The binder covers a patch of the target made mostly of helix, where exposed aromatic rings sit beside lysines, and it also reaches nearby loops. The target is a YgjP-like metallopeptidase domain-containing protein from bacteria, and the binder is a nanobody, a single antibody domain that makes contact mainly through three loops, CDR1, CDR2 and CDR3. Nothing here is measured: the structures, and the effect of each sequence change, are inferred by computer prediction.

Target sequence: MQVVINQDEPLVFQQGQFRLIKDEIKNAPEHFKAFYKTKLQKKLQSRLKQYQSKMKEQPSEIRVMELQNRWGSCTSKGVINFHWKCAMLPLSVLDYVIVHELAHLENKNHSPVFWRTVEKVMPNYEEAKTWLKFNGAGMSL

Starting nanobody: EVQLVESGGGLVQAGESLRLSCAASGSLSRPIFMGWYRQPPGKQREGVAAIDIEGLTIYAESVKGRFAISKANAKNTVYLQMNSLRPEDTAVYYCKVYTFAPDYWGQGTQVTVSS

Structure prediction before any mutation:
Amino acid sequence: MQVVINQDEPLVFQQGQFRLIKDEIKNAPEHFKAFYKTKLQKKLQSRLKQYQSKMKEQPSEIRVMELQNRWGSCTSKGVINFHWKCAMLPLSVLDYVIVHELAHLENKNHSPVFWRTVEKVMPNYEEAKTWLKFNGAGMSL
Amino acid sequence: EVQLVESGGGLVQAGESLRLSCAASGSLSRPIFMGWYRQPPGKQREGVAAIDIEGLTIYAESVKGRFAISKANAKNTVYLQMNSLRPEDTAVYYCKVYTFAPDYWGQGTQVTVSS
């Protein structure tokens, strides 16, 4: 598959099956953000499968977007959102964010039941939680 | 509190060069990529160039071949070398730095290119 990078188009990565949307063409720095969003979506797609089989509930949709001061969120309709900056997390920390948001499908609050759900899926989750506390620049989960 | 300070703007004639600098007033925590935007008179702000932590660069088509973005990691500084300037390059130039959190904007520096 040959990729022709047109300078009027956003960054295109064809072998990875990314397509650029012309609406993003005007903002050269936004091309980097879009690249990282797509990279994260691929990581999530493969890694989410590893944890979904361990959960009682399944997400209705996965989105990668800009979030306000959060690494992730889960809506009441089962939509799980990830901050595009999650692409920069160590993989074990990314896995923790994934498990954390999946656990919200079953428990909306950070109750003892919520944490038991997280621990069942990821027994060593405290290492990643601690990493975010010290390295996550104040963003919450 | 980190602030980004742009410098190097001014008035030049078409065909001349300018070099913009954007320096952080403190330590940046885990920068991801840095870029330059500009706002021409009466127009919306538009992206000009960006550079990531590994040195990969992207440019708007209108400046490719004339502008070069670079960085000095030890100084938390990003530069924009602007060559072969044209009147349409006249704008307020802003730097933006994306970090884990938060992102930072500079205050802007005026570049005016007369014919």
């Amino acid at each position: 598959m040959q990729v022709v990078i047109n300078q009027d188009e956003p960054l295109v990565f064809q072998q990875g099956q990314f397509r650029l949307i012309k609406d993003e063409i005007k903002n050269a720095p936004e091309h980097f953000k879009a690249f990282y969003k797509t990279k994260l979506q691929k990581k999530l797609q493969s890694r989410l499968k590893q944890y979904q089989s361990k959960m009682k509930e399944q997400p209705s949709e996965i989105r990668v977007m800009e979030l306000q001061n959060r690494w992730g969120s889960c809506t009441s309709k089962g939509v799980i959102n990830f901050h595009w900056k999650c692409a920069m997390l160590p993989l074990s920390v990314l896995d923790y964010v994934i498990v954390h948001e999946l656990a919200h499908l079953e428990n909306k609050n950070h109750s003892p039941v919520f944490w038991r759900t997280v621990e069942k899926v990821m027994p060593n989750y405290e290492e990643a939680k601690t990493w975010l506390k010290f390295n996550g620049a104040g963003m919450s989960l | 509190e980190v602030q980004l300070v742009e410098s190097g703007g001014g008035l030049v004639q078409a065909g001349e060069s300018l070099r913009l600098s954007c320096a952080a007033s403190g330590s940046l925590s885990r920068p991801i990529f840095m870029g330059w935007y500009r706002q021409p008179p009466g127009k919306q702000r538009e992206g000009v160039a960006a550079i990531d932590i590994e040195g990969l660069t992207i440019y708007a088509e209108s400046v490719k071949g004339r502008f070069a973005i670079s960085k000095a990691n030890a100084k938390n500084t990003v530069y924009l070398q602007m060559n072969s300037l044209r009147p349409e390059d006249t704008a307020v130039y802003y730097c933006k730095v994306y970090t884990f959190a938060p992102d930072y904007w500079g205050q802007g520096t005026q570049v005016t290119v007369s014919s």

Residues are numbered sequentially along each chain, not by an antibody scheme. On the target, the helices offer H31, F32, F35, Y36, K39, W84, K85, M88, W131 and N135, while the loops add residues such as P29, W71, L89 and M139. In the starting model, CDR1 of the binder places F33 against F32, Y36 and W84 of the target, I32 against K85 and M88, and R30 by N135. In CDR2, A50 and I58 lie on F32, with I58 also touching H31, and D52 hydrogen-bonds to Y36. In CDR3, Y98 meets W84, F100 sits among W71, M88 and W131, A101 touches M139, and D103 forms a salt bridge with K85. The backbones of T99 and F100 also hydrogen-bond to K85.

Each variant below is compared with the template, the best design so far, which at first is the starting nanobody.

## D103->T

D103 lies near the end of CDR3 and carries a negative charge. What happens if a short, neutral threonine takes its place?

The variant is predicted to bind worse, so the template stays. In the template, D103 pairs with the positively charged K85 of the target. The model finds no reliable placement for T103. A likely reason is charge: threonine has none, so it cannot replace the salt bridge.

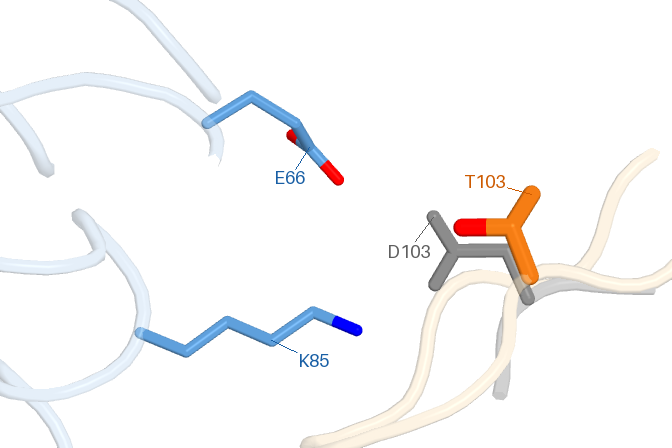
Close-up of D103->T laid onto the earlier design's pose, with target residues E66 and K85; the old side chain is gray, the new one orange and the target blue. Dashes in these pictures mark polar contacts in a single prediction; a bond that most other predictions lack is treated as absent in the text.

## D52->S with D103->Q

Two acidic residues now change together: D52 in CDR2 becomes serine and D103 in CDR3 becomes glutamine. Can polar but uncharged side chains do the work of two aspartates?

The predicted effect is negative, and the template is kept. D52 hydrogen-bonds to the target's Y36, and D103 holds K85 through opposite charge. Neither replacement is placed with confidence, so the fate of each contact is unclear. Glutamine can still form hydrogen bonds but brings no charge to K85, which may be part of the loss. The pair cannot show how much belongs to D52->S.

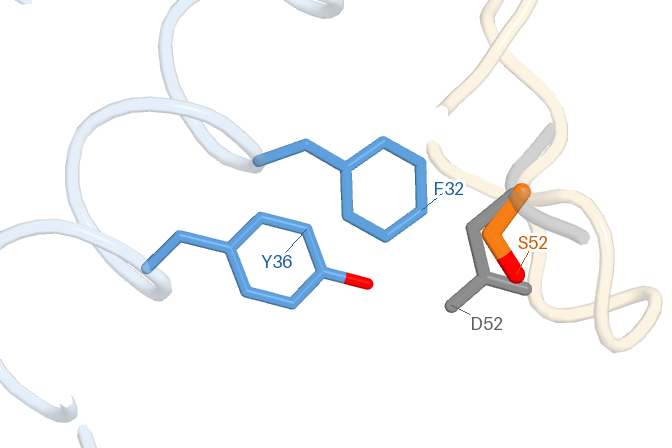
Close-up of D52->S laid onto the earlier design's pose, with target residues F32 and Y36.

## F33->W with D52->L

Here F33 in CDR1 becomes the larger aromatic tryptophan, while D52 in CDR2 becomes the greasy leucine. Does more hydrophobic surface help next to the target's aromatic rings?

This variant is predicted to bind worse than the template, which carries on unchanged. F33 packs against F32, Y36 and W84, and D52 hydrogen-bonds to Y36. The model is not sure where W33 or L52 goes. Leucine cannot make a side-chain hydrogen bond, so losing the one to Y36 is a plausible cost, and tryptophan's extra bulk may be another. Since the substitutions arrive together, neither can be blamed alone.

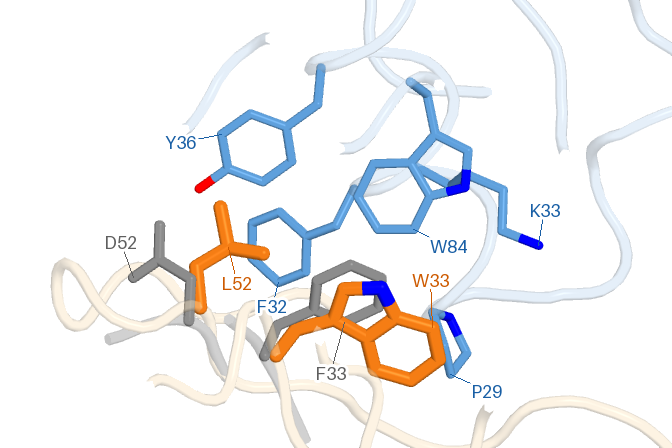
Close-up of F33->W and D52->L laid onto the earlier design's pose, with target residues P29, F32, K33, Y36 and W84.

## R30->S with F100->E

R30 in CDR1 is trimmed to serine, and F100 in CDR3 changes from an aromatic ring to a charged glutamate. How does the interface take a smaller side chain at one end and a new charge at the other?

The predicted effect is negative, and the template holds. R30 both hydrogen-bonds to and packs against the target's N135. F100 sits among W71, M88 and W131, while its backbone hydrogen-bonds to K85. Neither new side chain has a dependable position in the model. A negative charge is probably a poor match for that greasy pocket, although the shortened residue 30 may contribute as well.

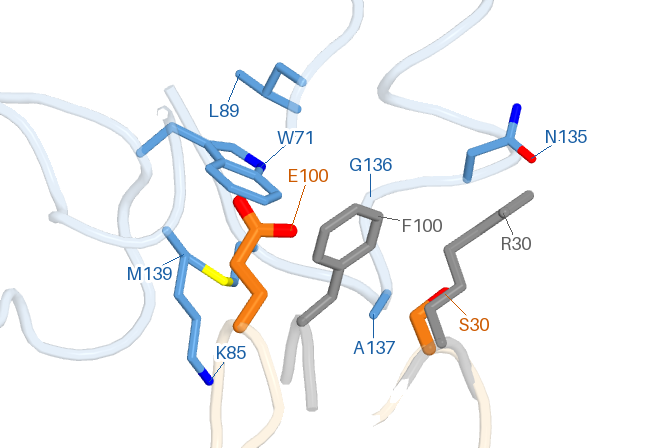
Close-up of R30->S and F100->E laid onto the earlier design's pose, with target residues W71, K85, L89, N135, G136, A137 and M139.

## F33->Y with Y59->F

This variant adds a hydroxyl group to F33 in CDR1 and removes one from Y59 in CDR2. Does it matter where that hydroxyl sits?

It is predicted to bind worse, and the template is retained. F33 touches F32, Y36 and W84 of the target, whereas Y59 has no steady contact with the target to lose. No trustworthy pose emerges for either new residue. The extra polar group at position 33, among aromatic neighbors, is one possible cause, but this pair alone cannot separate the two substitutions.

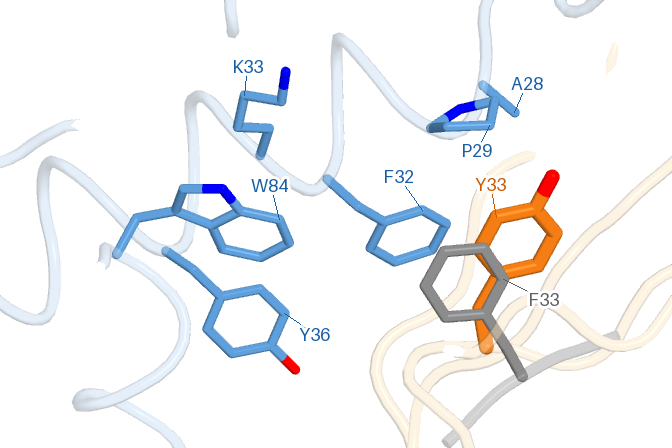
Close-up of F33->Y, with target residues A28, P29, F32, K33, Y36 and W84.

## D103->E

Glutamate has the same negative charge as aspartate on a slightly longer side chain. Is charge all that position 103 needs?

The predicted effect is negative, so D103 remains in the template. D103 forms a salt bridge with the target's K85, and E103 could in principle do the same, yet the model does not place it confidently. The charge is unchanged, so the added length is the likelier problem: the space here may suit the shorter acid.

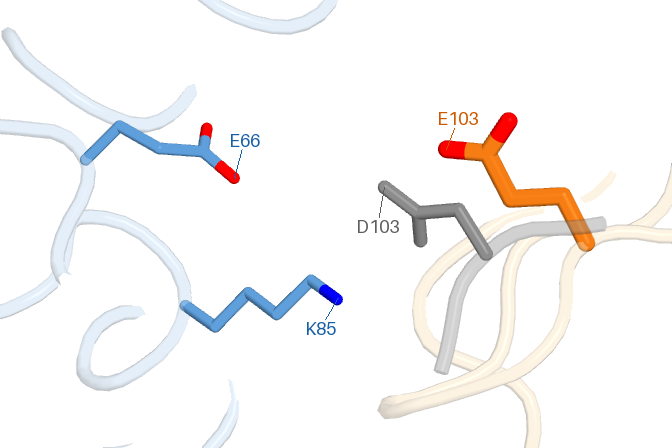
Close-up of D103->E, with target residues E66 and K85.

## F100->S

F100 sits in the middle of CDR3. What becomes of the interface when its ring is replaced by the small, polar serine, with nothing else altered?

The variant is predicted to bind worse, and the template does not change. F100 fills a hydrophobic site formed by W71, M88 and W131 of the target, and its backbone hydrogen-bonds to K85. For S100 the model offers no firm position. Any residue has a backbone that could make that hydrogen bond, so the likelier loss is the ring, whose greasy surface serine cannot supply.

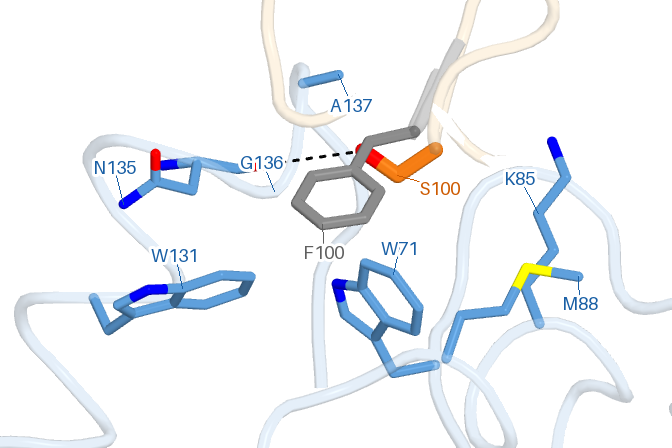
Close-up of F100->S, with target residues W71, K85, M88, W131, N135, G136 and A137.

## A50->L with F100->A

One side chain grows and another shrinks: A50 in CDR2 becomes leucine, and F100 in CDR3 becomes alanine. Can added bulk in one loop make up for bulk removed from another?

Apparently not, as the variant is predicted to bind worse and the template stands. A50 makes a small contact with F32 of the target, while F100 packs against W71, M88 and W131. The model settles on no clear pose for L50 or A100. Alanine is hydrophobic but far smaller than phenylalanine, so it probably leaves much of the site empty. Whether L50 also does harm stays unresolved.

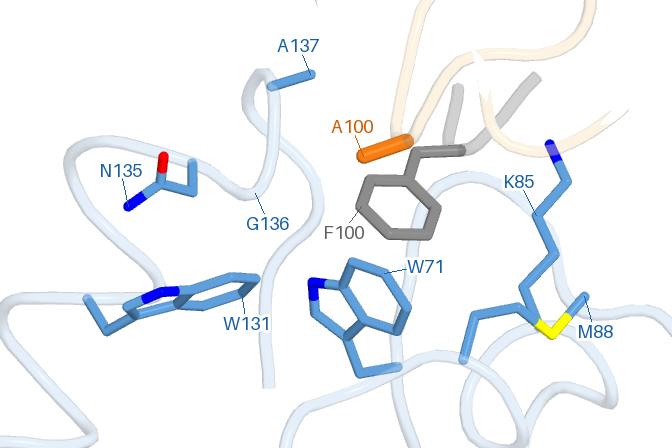
Close-up of F100->A, with target residues W71, K85, M88, W131, N135, G136 and A137.

## Y98->Q

Y98 opens the part of CDR3 that meets the target. Can glutamine, which is polar but has no ring, stand in for it?

The predicted effect is negative, and Y98 stays in the template. Its contact is with W84, a broad aromatic residue on the target. Q98 has no confident placement. Glutamine offers neither an aromatic face nor much greasy surface, which is a reasonable explanation for the loss beside a tryptophan.

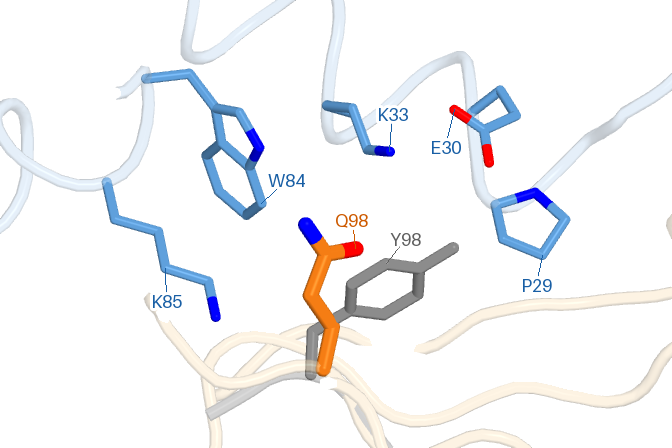
Close-up of Y98->Q laid onto the earlier design's pose, with target residues P29, E30, K33, W84 and K85.

## F33->Y

Now the tyrosine at position 33 is tried alone, with Y59 left as it is. Does one hydroxyl group on F33 change the result by itself?

It does: this variant is predicted to bind worse, and the template keeps F33. The contacts at stake are again those with F32, Y36 and W84, and Y33 is not reliably positioned. With a single substitution, the loss belongs to position 33. The added polarity seems unwelcome in this mostly aromatic surrounding.

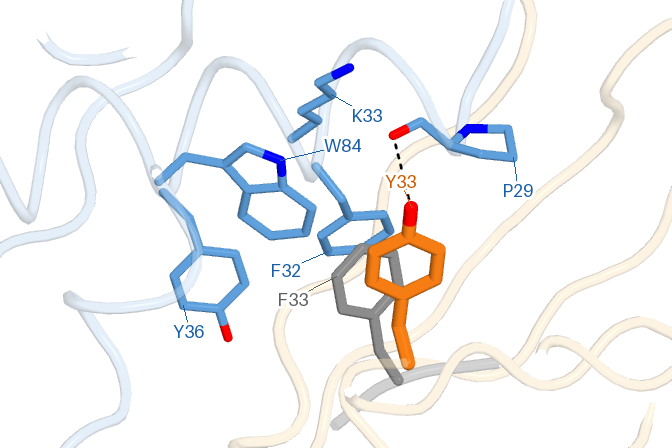
Close-up of F33->Y, with target residues P29, F32, K33, Y36 and W84.

## D103->S

Serine is small and polar, and it is closer in size to aspartate than glutamate is. Is a compact side chain enough at position 103?

The variant is predicted to bind worse, and the template still carries D103. Once more the contact in question is the salt bridge to K85, and the model shows no certain pose for S103. Serine is compact but neutral, so missing charge is the simplest explanation. Set beside D103->E, this suggests that both the charge and the short length count.

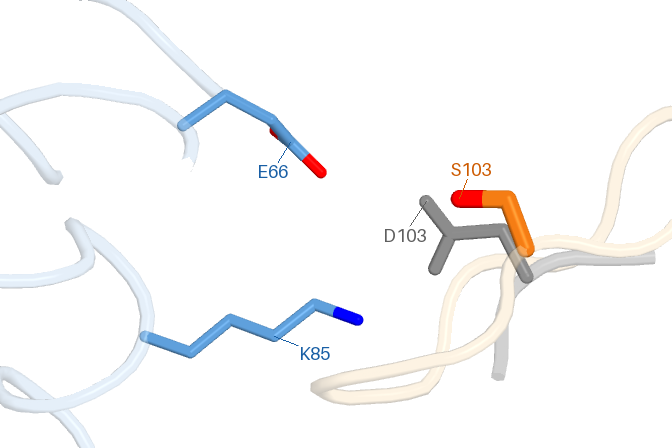
Close-up of D103->S laid onto the earlier design's pose, with target residues E66 and K85.

## F33->L

Leucine keeps position 33 hydrophobic but gives up the aromatic ring. Does this spot in CDR1 need a ring?

The predicted effect is positive, and large, so L33 enters the template. The contacts do not make the reason obvious. F33 touches F32, Y36 and W84, whereas L33 keeps only Y36. The predicted pose also shifts, so the gain may come from how the whole binder settles rather than from this side chain's own contacts. What can be said is that a greasy residue without a ring is well tolerated here.

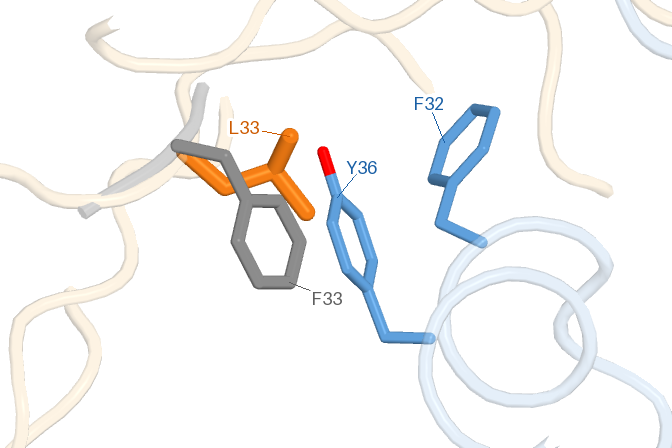
Close-up of F33->L, with the old binder laid onto the new pose and target residues F32 and Y36.

## L33->T with A50->G

Starting from the new template, L33 becomes the more polar threonine and A50 in CDR2 loses its methyl group to become glycine. How much do these two modest side chains matter?

A great deal, it seems: the variant is predicted to bind far worse, and the template keeps both residues. L33 packs against Y36 of the target, and A50 against F32. Neither T33 nor G50 is placed with any confidence. Both substitutions remove hydrophobic surface, which probably hurts, but their shares cannot be told apart.

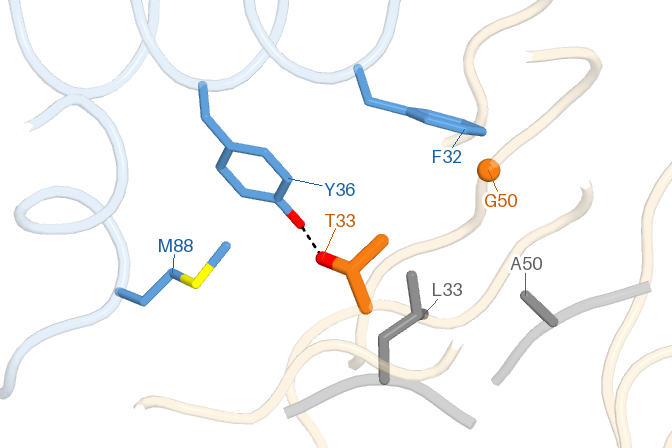
Close-up of L33->T and A50->G, with target residues F32, Y36 and M88.

## D103->Y

Position 103 is tested again in the new template, this time with a large aromatic residue. Can tyrosine's ring and hydroxyl group replace the aspartate?

The predicted effect is strongly negative, and D103 stays. It forms the salt bridge with the target's K85, while Y103 has no settled position in the model. Tyrosine is neutral and much bulkier than aspartate, so it likely fails on both charge and size.

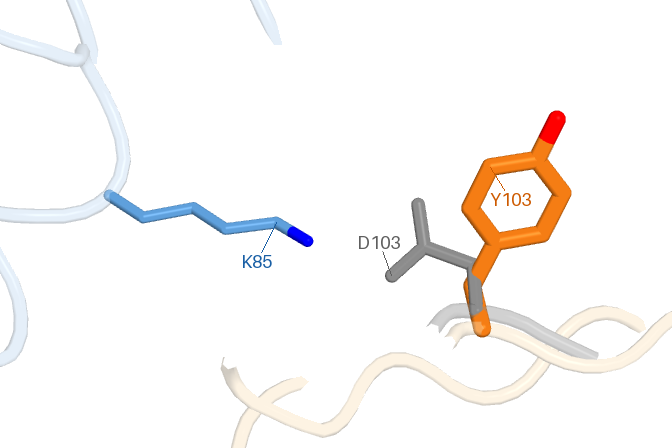
Close-up of D103->Y laid onto the earlier design's pose, with target residue K85.

## I53->L with G55->D

Two CDR2 residues with no steady contact to the target change together: I53 becomes its isomer leucine, and G55 becomes a charged aspartate. Can substitutions at such idle positions alter the prediction?

They can, and the variant is predicted to bind better, so L53 and D55 join the template. L53 now packs against the target's M88, a hydrophobic pairing that may account for some of the gain. D55 still makes no steady contact. Its contribution, if any, remains unknown because the two were not tested separately.

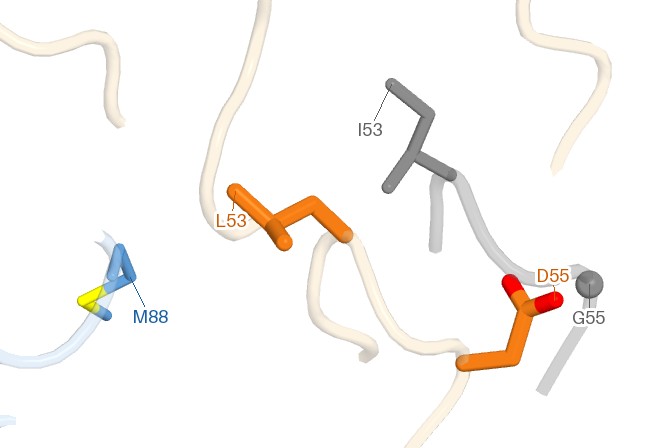
Close-up of I53->L and G55->D, with target residue M88.

## I58->V

I58, late in CDR2, becomes valine, which has the same branched shape but one carbon fewer. Does so small a trim register?

It does, and the predicted effect is negative, leaving I58 in the template. In the current template I58 touches F32, F35 and Y36 of the target. V58 keeps F32 and F35 but loses Y36. The shorter side chain probably covers less of this aromatic surface.

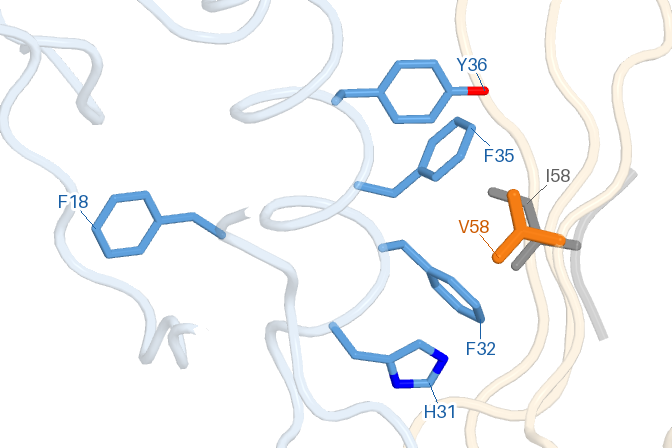
Close-up of I58->V, with target residues F18, H31, F32, F35 and Y36.

## L33->I

The last variant returns to position 33, exchanging leucine for isoleucine. The two have the same atoms and similar greasiness, but the branch sits closer to the backbone in isoleucine. Does that matter?

The variant is predicted to bind better, and I33 is carried forward. L33 packs only against Y36, while I33 reaches both Y36 and W84. Elsewhere, D52 of the binder gains a contact with M88. The different branching may suit this spot better, in keeping with the wider contact.

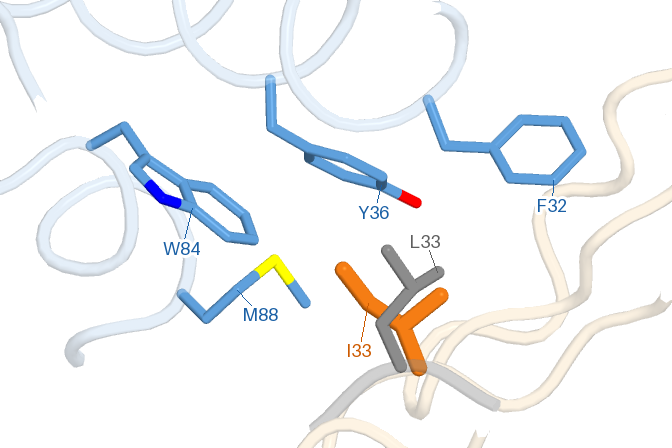
Close-up of L33->I, with target residues F32, Y36, W84 and M88.

## What this target favors

The best design is this last variant, which differs from the starting nanobody by F33->I, I53->L and G55->D. It is predicted to bind far better than the start, with a confidently modelled interface.

Final design: EVQLVESGGGLVQAGESLRLSCAASGSLSRPIIMGWYRQPPGKQREGVAAIDLEDLTIYAESVKGRFAISKANAKNTVYLQMNSLRPEDTAVYYCKVYTFAPDYWGQGTQVTVSS

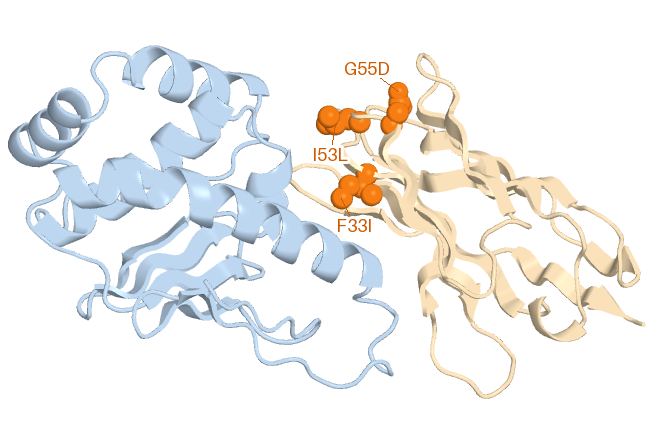
The whole final complex, with the target pale blue, the binder pale orange and the side chains that differ from the start shown as orange spheres.

The predictions favor a hydrophobic binder surface with an acid at its edge. Position 103 wants aspartate beside K85: neutral T, S and Y all do worse alone, and so does the longer E. Position 100 appears to want a large aromatic residue among W71, M88 and W131. Serine alone is worse there, and alanine and glutamate fare badly in pairs. Position 98 favors tyrosine over glutamine against W84.

In CDR1, position 33 favors a branched, greasy side chain facing Y36 and W84. Isoleucine is predicted to do better than leucine, and leucine much better than phenylalanine, while a tyrosine hydroxyl is best avoided. In CDR2, isoleucine at 58 covers F32, F35 and Y36 better than valine does. Leucine at 53 looks useful against M88, though it was only tried together with G55->D.

Other positions are less certain. D52 hydrogen-bonds to Y36 and A50 packs on F32, so keeping both is prudent, but they were changed only alongside other residues. The same is true of R30, whose contact with N135 is absent from the final interface. Above all, the predictions advise against removing the charge at 103 or putting small or polar side chains where the target presents its aromatic rings.